Scientist: What stands out on this target is an arginine in a loop, positively charged but with greasy and aromatic neighbours. What should a binder put against it? The target is an NRDP1-like E3 ubiquitin-protein ligase from flowering plants, perhaps only one domain of it.

Target sequence: MGFDNECILNIQSLAGEYFCPVCRLLVYPNEALQSQCTHLYCKPCLTYVVSTTRACPYDGYLVTEADSKPLVESNKMLADTIGKIAVHCLYHRSGCTWQGPLSECTAHCSGCAFGNSPVVCNRCGIQIVHRQVQEHAQNCPSVQPQAQQAKGGQDTAAAGTTAAAENEQLYEPGPF

The binder is a 68-residue miniprotein, a loop followed by three helices.

Starting binder: SPKYSSERSYFYFRMFEVYAKVMQNPKLSAKARRKARRIYQRRLKESLNMSIEELKELLEEIRELAEN

Structure prediction before any mutation:
């Protein structure tokens, strides 16, 4: 999905259009899609809009997958601008002091030892490593997402993403 | 841990989810759906700078549009 807004150093200085209109997270420029009306989406969020309203949440213009292009192809300058935004490591709350441009953050996080820091789910009590939080949140046995129980459409993927984002608040450092 | 983006993203996604149900509801008039769309689009831009308390209030405002 998009980048954790709590890890953005100066979020108040950023243009609102850099954020996905569904999950409201900063888009990853190398994964973002730009619609015909020029707004930016996370790919799963664009799929959800197309499957439900078919209209951009900002302006109501028709949104289709066919007319949506990777941001790096449709506006490379904007992709580069977003990629330079200063951020913390995703594992900053586990103690990582890394700061750098968003474009370098994924590479840092993939090798970051703080991603292996233990955390404990406050809902089910399972100890996992910090990098597993988002996946666990989608599969936590104590979570009952309303969208997954409602039979209809293709709401499950977007609901799973929202549940993952909420559940990150529920993880505490593990015992050491 | 303080309130952070994961909690905020829950409210943003829930707001879109409720809005999408309003726009797909055949029992609502076209006028009611257009009103809901205008309110949602205006408030969406403001929502990035809201506190968690303000986001809870906004979600309830959007839910009330689904009921009217």

Colleague: That arginine is the target's Arg24, and near it lie the target's Pro21, Val22, Tyr48, Pro57 and Tyr58. In the starting model, the binder's Leu44 packs on Arg24, Pro57 and Tyr58, while its Phe13 and Phe16 pack on Val22 and Tyr48. Structures and outcomes alike are computed, not measured: each effect comes from comparing a structure prediction model's interface scores. Whether any version really binds is unknown.

Scientist: Take Phe13→Val + Glu17→Tyr + Tyr40→Trp, two positions on helix 1 and one on helix 2. How does predicted affinity change?

Colleague: It falls, so the starting binder remains the best design so far. Phe13 packs on the target's Val22 and Tyr48, whereas Val13 packs on Cys23 instead. Tyr17 gains Tyr48, which Glu17 only grazed, but Trp40 has just a light touch on Pro57, where Tyr40 packed. Valine's smaller greasy surface may contribute, though three mutations came together and none can be singled out.

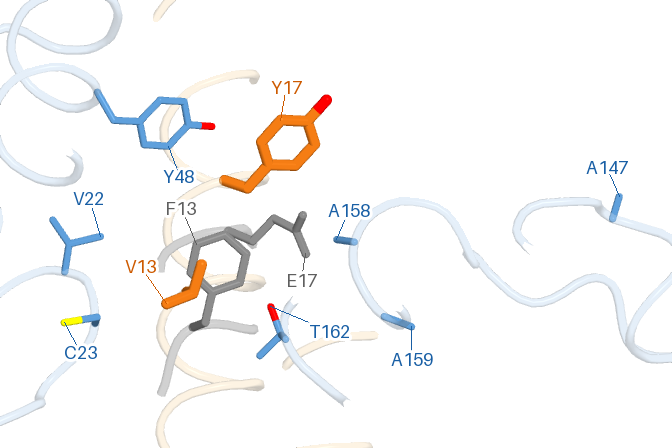
Close-up of Phe13→Val and Glu17→Tyr near the target's Val22, Cys23 and Tyr48, with the old side chains gray, the new ones orange and the target's residues blue. Here and below, any dashes link polar atoms that lie close in one sampled model; the text counts only contacts that most of the models share.

Scientist: Were the binder to carry Ser5→Tyr alone, in the loop before helix 1, how would it fare against the best design so far?

Colleague: Likely on par, by the prediction, and it isn't carried forward. Ser5 hydrogen-bonds to the target's Asp4, packs on Asn5 and Glu6, and shares backbone hydrogen bonding with Glu6. Tyr5 gives that up to pack on Met1, Leu25 and Gln134, with a hydrogen bond to Gln134. Polar contacts are probably being exchanged for aromatic ones of similar worth.

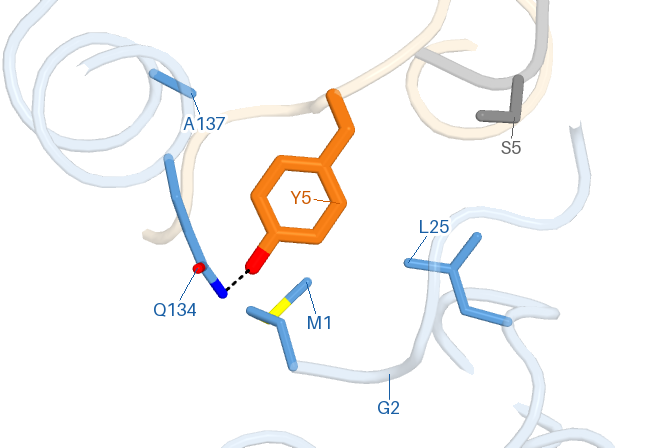
Close-up of Ser5→Tyr near the target's Met1, Leu25 and Gln134, with the old binder laid onto the new pose.

Scientist: Choose a label for Ser5→Tyr + Phe11→Tyr + Gln24→Asn + Ile62→Phe: beneficial, detrimental or neutral?

Colleague: Neutral, as predicted, and the best design so far stands. Tyr5 now packs on the target's Cys121 and Val133 and hydrogen-bonds to His136, so its position differs from the previous round. On helix 1, Tyr11 just brushes Arg123, and Asn24 hydrogen-bonds to the backbone of Thr52, where Gln24 packed. Residue 62, on helix 3, has no steady contact before or after. The new contacts may simply offset the lost ones.

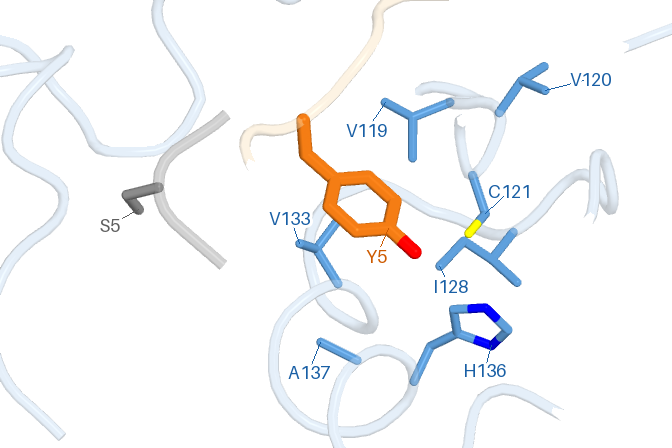
Close-up of Ser5→Tyr near the target's Cys121, Val133 and His136, with the old binder laid onto the new pose.

Scientist: True or false: Arg33→Lys, on helix 2, changes binding very little compared with the best design so far?

Colleague: True, according to the prediction; the reference stays. Neither Arg33 nor Lys33 makes a steady contact with the target, and both are positively charged, which probably explains the small effect.

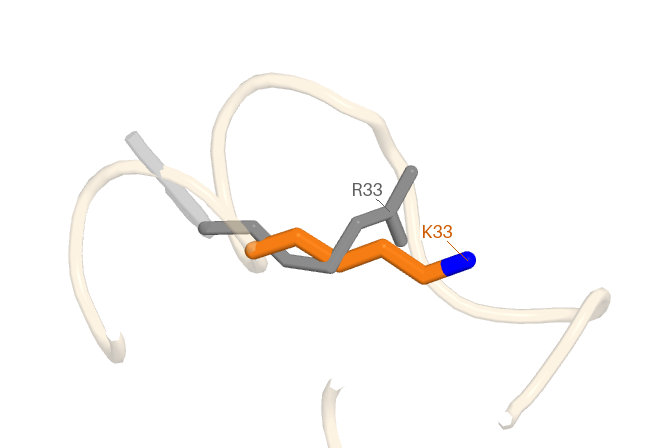
Close-up of Arg33→Lys, with no target residue close enough to be drawn.

Scientist: Next is Ser5→Tyr + Phe11→Tyr + Ile39→Leu. What happens to predicted affinity?

Colleague: It rises, and all three mutations are carried forward. Tyr5 packs on the target's Arg123 and Leu170, hydrogen-bonds to Arg123 and pairs backbone to backbone with Leu170. Its neighbour Tyr4 also packs on Leu170. Residues 11 and 39 have no steady contact, old or new. The added aromatic surface against Leu170 may help, but Ser5→Tyr alone was neutral, so the gain can't be pinned on it.

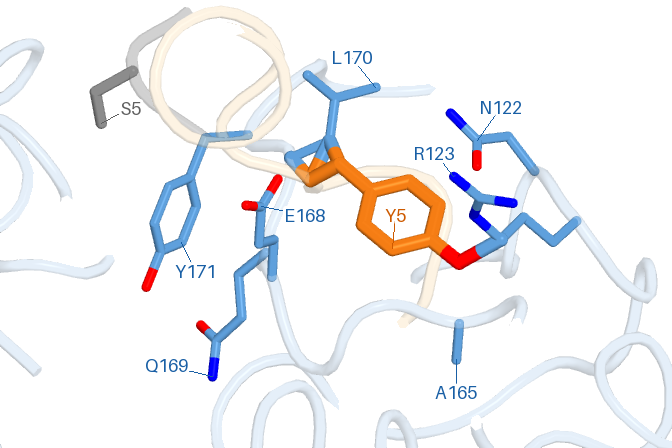
Close-up of Ser5→Tyr near the target's Arg123, Leu170 and Tyr171, with the old binder laid onto the new pose.

Scientist: Were the binder to carry Tyr4→Met + Tyr5→Trp + Arg14→Lys + Leu44→Asp, how would it compare?

Colleague: Likely far worse, so the mutations are dropped. Leu44 packs on the target's Pro21, Arg24, Pro57 and Tyr58, and its backbone hydrogen-bonds to Arg24; Asp44 keeps only Tyr58. Met4 leaves Leu170 and Tyr171 for Met1, Pro44 and Gln138, while Trp5 moves to Val22 and Tyr48. Residue 14 touches nothing steadily either way. A charged aspartate probably suits the prolines poorly, although the whole pose changes and the blame is shared.

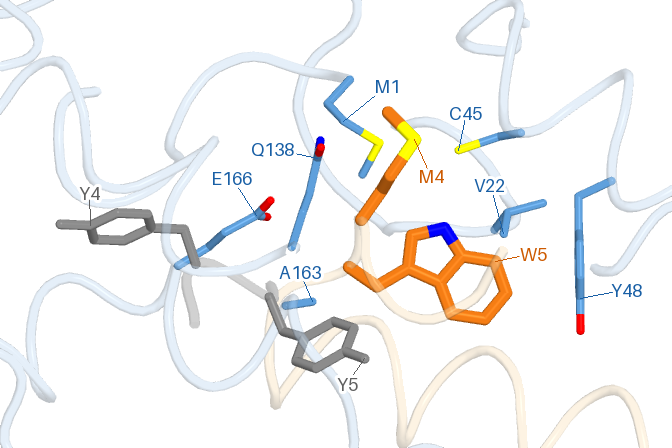
Close-up of Tyr4→Met and Tyr5→Trp near the target's Met1, Val22, Tyr48 and Gln138, with the old binder laid onto the new pose.

Scientist: And Pro2→Leu by itself, near the start of the loop: beneficial, detrimental or neutral?

Colleague: Detrimental, by prediction, and proline stays. Pro2 only skims the target's Asn122, and Leu2 finds no steady contact at all. Meanwhile, Tyr4 loses its packing on Leu170. That loss may matter, but the contacts explain the drop only in part.

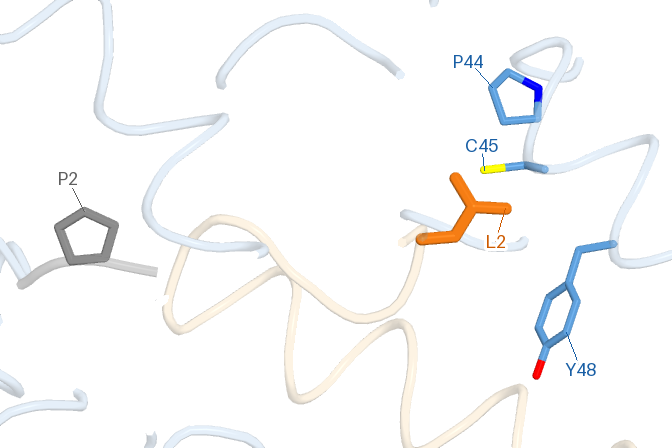
Close-up of Pro2→Leu near the target's Pro44, Cys45 and Tyr48, with the old binder laid onto the new pose.

Scientist: True or false: Arg43→Tyr, on helix 2, makes little difference?

Colleague: False; binding is predicted to improve, and Tyr43 joins the best design so far. Arg43 had no steady contact, whereas Tyr43 packs on the target's Arg24. Nearby, the side chains of Gln24, Tyr40 and Gln41 gain hydrogen bonds to the backbones of Thr52, Pro21 and Tyr58. Tyr4 loses Leu170 and Leu48 loses Arg24. An aromatic ring probably suits Arg24 better than a second positive charge does.

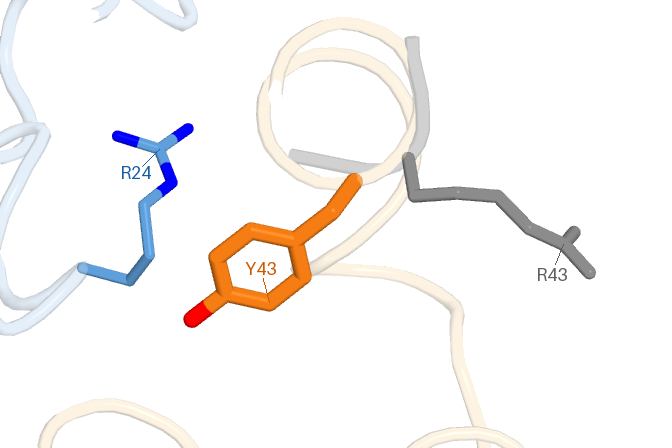
Close-up of Arg43→Tyr near the target's Arg24, with the old binder laid onto the new pose.

Scientist: Now Tyr5→Leu + Arg8→Glu + Tyr12→Trp + Tyr43→Arg. Which way does predicted affinity go?

Colleague: It falls by a large margin, and nothing is kept. Arg43 has no steady contact, so the packing on the target's Arg24 disappears. Trp12, on helix 1, keeps Arg24 but loses the Cys23 and Leu25 contacts of Tyr12. Tyr5 lightly touched Arg93 and Asn122 in this pose; Leu5 does no more with Met1 and Leu25. Residue 8 makes no steady contact in either version. Returning a positive charge beside Arg24 may hurt, but the pose is different and four mutations are mixed.

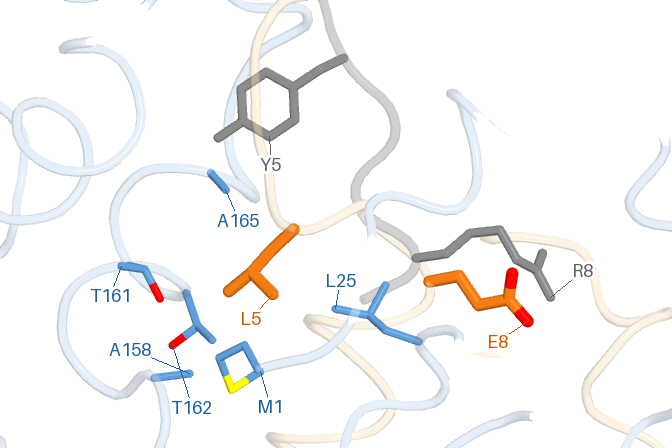
Close-up of Tyr5→Leu and Arg8→Glu near the target's Met1, Leu25 and Thr162, with the old binder laid onto the new pose.

Scientist: How would the binder fare with Tyr4→Asn + Phe13→Ile + Tyr43→Arg, relative to the best design so far?

Colleague: Likely worse, so the reference holds. Arg43 again makes no steady contact, and the hydrogen bonds from Gln24, Tyr40 and Gln41 vanish. Tyr4 packed on the target's Val120, while Asn4 merely brushes Arg93 and Glu166. Phe13 packed on Met1 and Gln138 here; Ile13 packs on Met1 and Cys23. Polar asparagine is probably a weaker partner for a greasy surface, though its share of the loss is unknown.

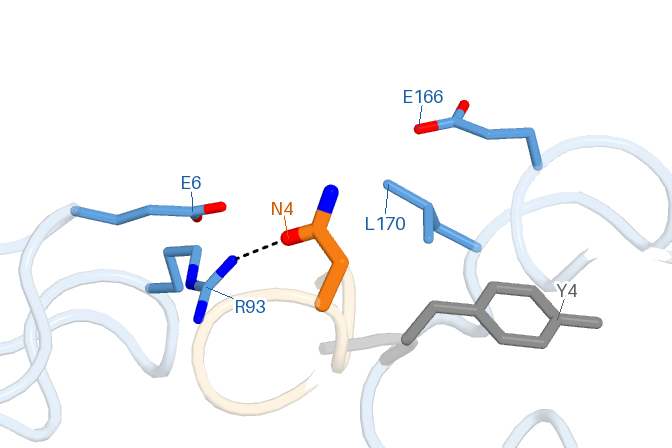
Close-up of Tyr4→Asn near the target's Arg93, Glu166 and Leu170, with the old binder laid onto the new pose.

Scientist: Which label fits Lys3→Val + Tyr5→Val + Phe16→Trp + Leu44→Gly?

Colleague: Strongly detrimental, in the prediction, and none is adopted. Gly44 keeps the backbone hydrogen bond to the target's Arg24 but loses Leu44's packing on Pro21, Arg24, Pro57 and Tyr58. Trp16, on helix 1, still packs on Val22, Tyr48, Val49 and Pro57, as Phe16 did. Val3 gains Ala137; Val5 packs on Val133 and pairs with Leu170's backbone. Glycine has no side chain to fill the greasy site, a likely part of the loss, but not an isolated one.

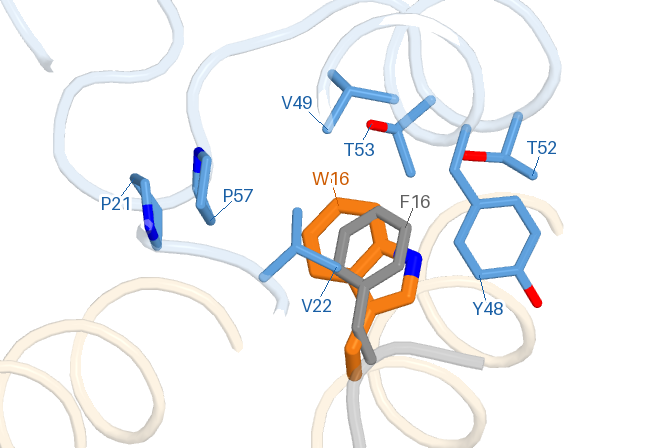
Close-up of Phe16→Trp near the target's Val22, Tyr48, Val49 and Pro57.

Scientist: True or false: Gln24→Asn alone leaves binding nearly unchanged?

Colleague: True, as predicted, and Gln24 stays. Both side chains hydrogen-bond to the backbone of the target's Thr52; asparagine loses only the packing on Thr52. The shared amide group probably preserves what counts. Elsewhere, the binder's Glu53 ends up near the target's Glu168, a pairing of like charges.

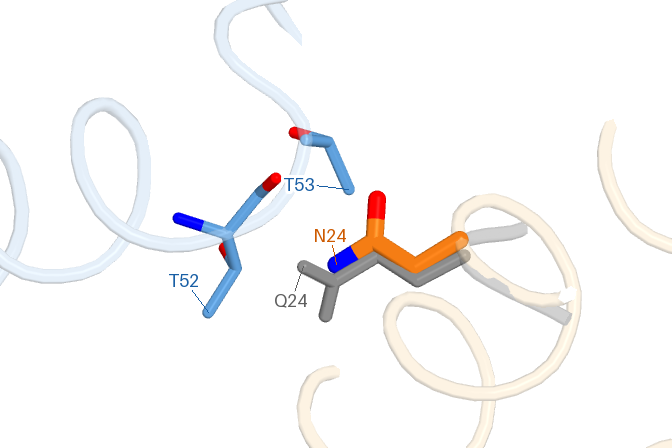
Close-up of Gln24→Asn near the target's Thr52 and Thr53, with the old binder laid onto the new pose.

Scientist: What does Pro2→Leu + Arg8→Lys + Arg14→Lys + Ile62→Phe do to predicted affinity?

Colleague: Raises it, and all four mutations are carried forward. Pro2 packed on the target's Val120; Leu2 packs on Val143. Tyr5 gains packing on Asp4 and Leu25 and a hydrogen bond to Gln134. Residues 8, 14 and 62 have no steady contact before or after. Leucine against valine is a sound greasy match, but Pro2→Leu alone did worse in an earlier background, so the cause remains open.

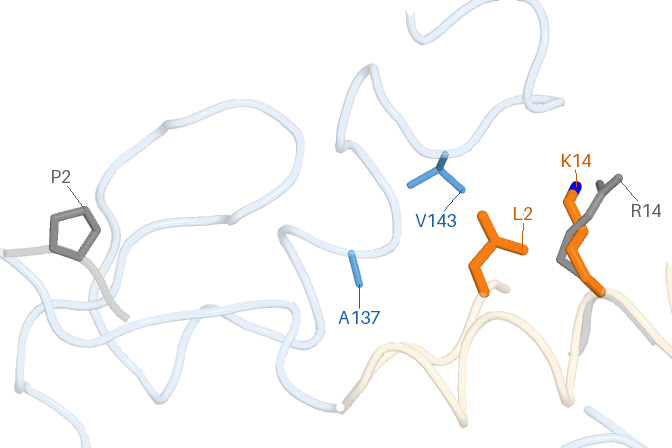
Close-up of Pro2→Leu and Arg14→Lys near the target's Ala137 and Val143, with the old binder laid onto the new pose.

Scientist: Suppose the binder carries Tyr5→Leu + Leu44→Tyr + Leu48→Glu. How does it compare now?

Colleague: Likely far worse, and the reference stays. Tyr5 packs on the target's Met1, Phe3, Asp4, Leu25 and Gln134, with hydrogen bonds to Gln134 and Gly2's backbone; Leu5 only grazes Leu25. Glu48, on helix 2, loses Leu48's packing on Phe19. Tyr44 keeps all of Leu44's contacts and adds a hydrogen bond to Pro21's backbone, yet Tyr43 loses Arg24 and Asn49 loses its hydrogen bond to Gln12. Leucine's side chain cannot hydrogen-bond, which may account for some of the drop.

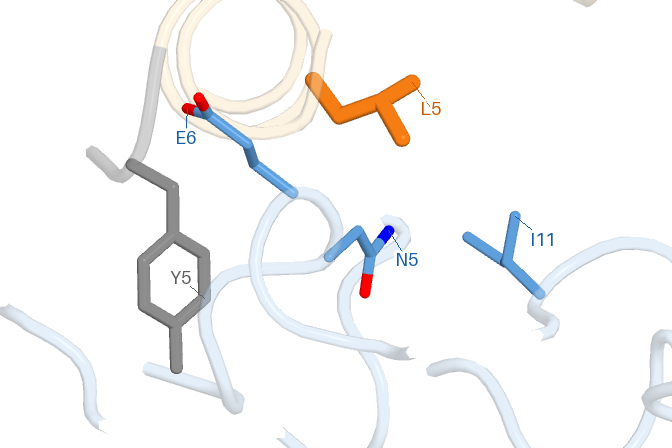
Close-up of Tyr5→Leu near the target's Asn5, Glu6 and Ile11, with the old binder laid onto the new pose.

Scientist: Label Ser6→Phe + Ala20→Thr + Asn49→Thr + Lys56→Tyr for me.

Colleague: Detrimental, by prediction; the best design so far is unchanged. Ser6 barely met the target's Leu170, while Phe6 packs on Cys121, Arg123, His136, Ala137 and Cys140. Thr20 packs on Thr52 and Thr53, which Ala20 only brushed. Thr49 loses Asn49's hydrogen bond to Gln12, and residue 56 touches nothing steadily. Contacts are mostly gained, so they don't explain the result.

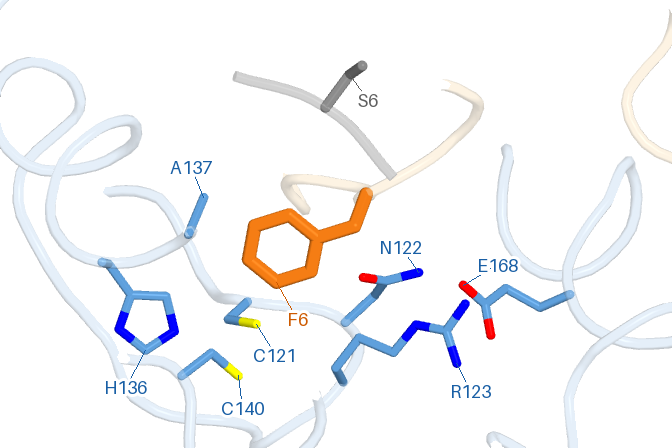
Close-up of Ser6→Phe near the target's Cys121, Arg123, His136, Ala137 and Cys140.

Scientist: True or false: Ser9→Glu + Phe16→Leu + Leu44→Phe changes little?

Colleague: False; binding is predicted to deteriorate sharply, and the mutations are rejected. The model doesn't settle on a reliable pose, so the new contacts can't be read. At stake were Phe16's packing on the target's Val22, Tyr48, Val49 and Pro57, and Leu44's on Pro21, Arg24, Pro57 and Tyr58. Ser9 only skimmed Leu25. Leu16 offers less greasy surface than phenylalanine, a possible factor.

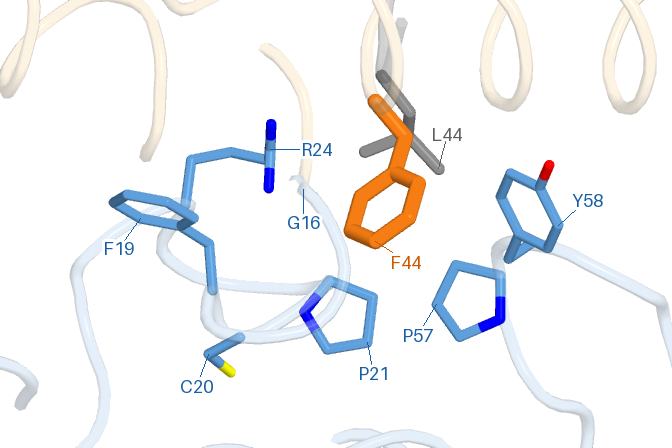
Close-up of Leu44→Phe near the target's Phe19, Pro21, Arg24, Pro57 and Tyr58.

Scientist: And Tyr4→Phe + Tyr5→Leu + Ser47→Tyr: how does predicted affinity respond?

Colleague: It drops steeply, and the reference is kept. Again no dependable pose emerges. Before the change, Tyr4 packs on the target's Ala137 and Leu170, Tyr5 makes its packing and hydrogen bonds around Met1 and Gln134, and Ser47, on helix 2, hydrogen-bonds to Arg24. Leu5 cannot replace Tyr5's side-chain hydrogen bonds, a plausible but unisolated cause.

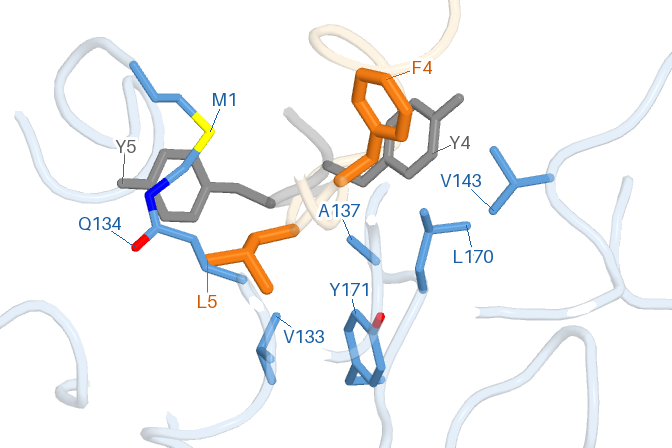
Close-up of Tyr4→Phe and Tyr5→Leu near the target's Met1, Gln134, Ala137 and Leu170, with the variant laid onto the earlier design's pose.

Scientist: So which design comes out on top?

Colleague: The one that took on Pro2→Leu + Arg8→Lys + Arg14→Lys + Ile62→Phe, on top of Ser5→Tyr, Phe11→Tyr, Ile39→Leu and Arg43→Tyr. It is predicted to bind far better than the starting binder.

Best design: SLKYYSEKSYYYFKMFEVYAKVMQNPKLSAKARRKARRLYQRYLKESLNMSIEELKELLEEFRELAEN

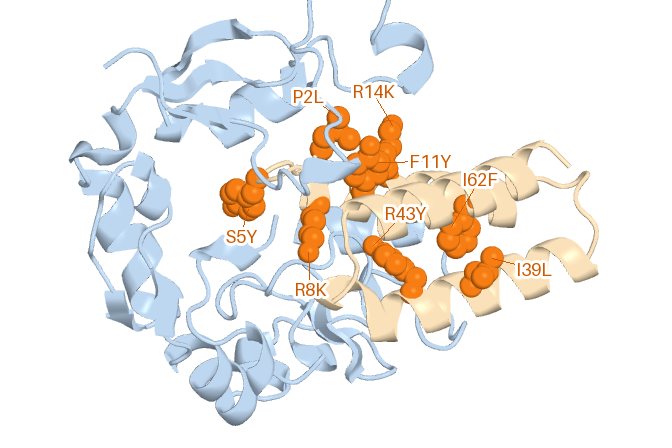
The whole final complex, target pale blue and binder pale orange, with the side chains that differ from the start as orange spheres.

Scientist: What does this target want from a binder, then?

Colleague: The predictions favor a greasy core on the helices. Leu44 sits against the target's Pro21, Arg24, Pro57 and Tyr58, and every replacement tried there, Asp, Gly, Tyr or Phe, came in a round that did far worse. Phe16 and Phe13 cover Val22 and Tyr48; their replacements also appeared only in losing rounds. None of these was tested alone, so the case for each is suggestive.

Beside Arg24, the clearest lesson is an aromatic at position 43: Arg43→Tyr helped on its own, and both rounds that reversed it lost ground. At position 24, a side-chain amide reaching Thr52's backbone is favored, and glutamine and asparagine perform alike.

In the loop, Tyr5 seems useful for combining packing with hydrogen bonds. Tyrosine alone was neutral there, but later swaps to Trp, Leu or Val all fell in far worse rounds. Leu2 depends on its background.

What to avoid, with the same caution about mixed mutations, is a negative charge at 44 or 48, where the neighbours are largely greasy, and a positive charge at 43, facing Arg24. And don't simply count contacts: Phe6 gained many in a round that still lost.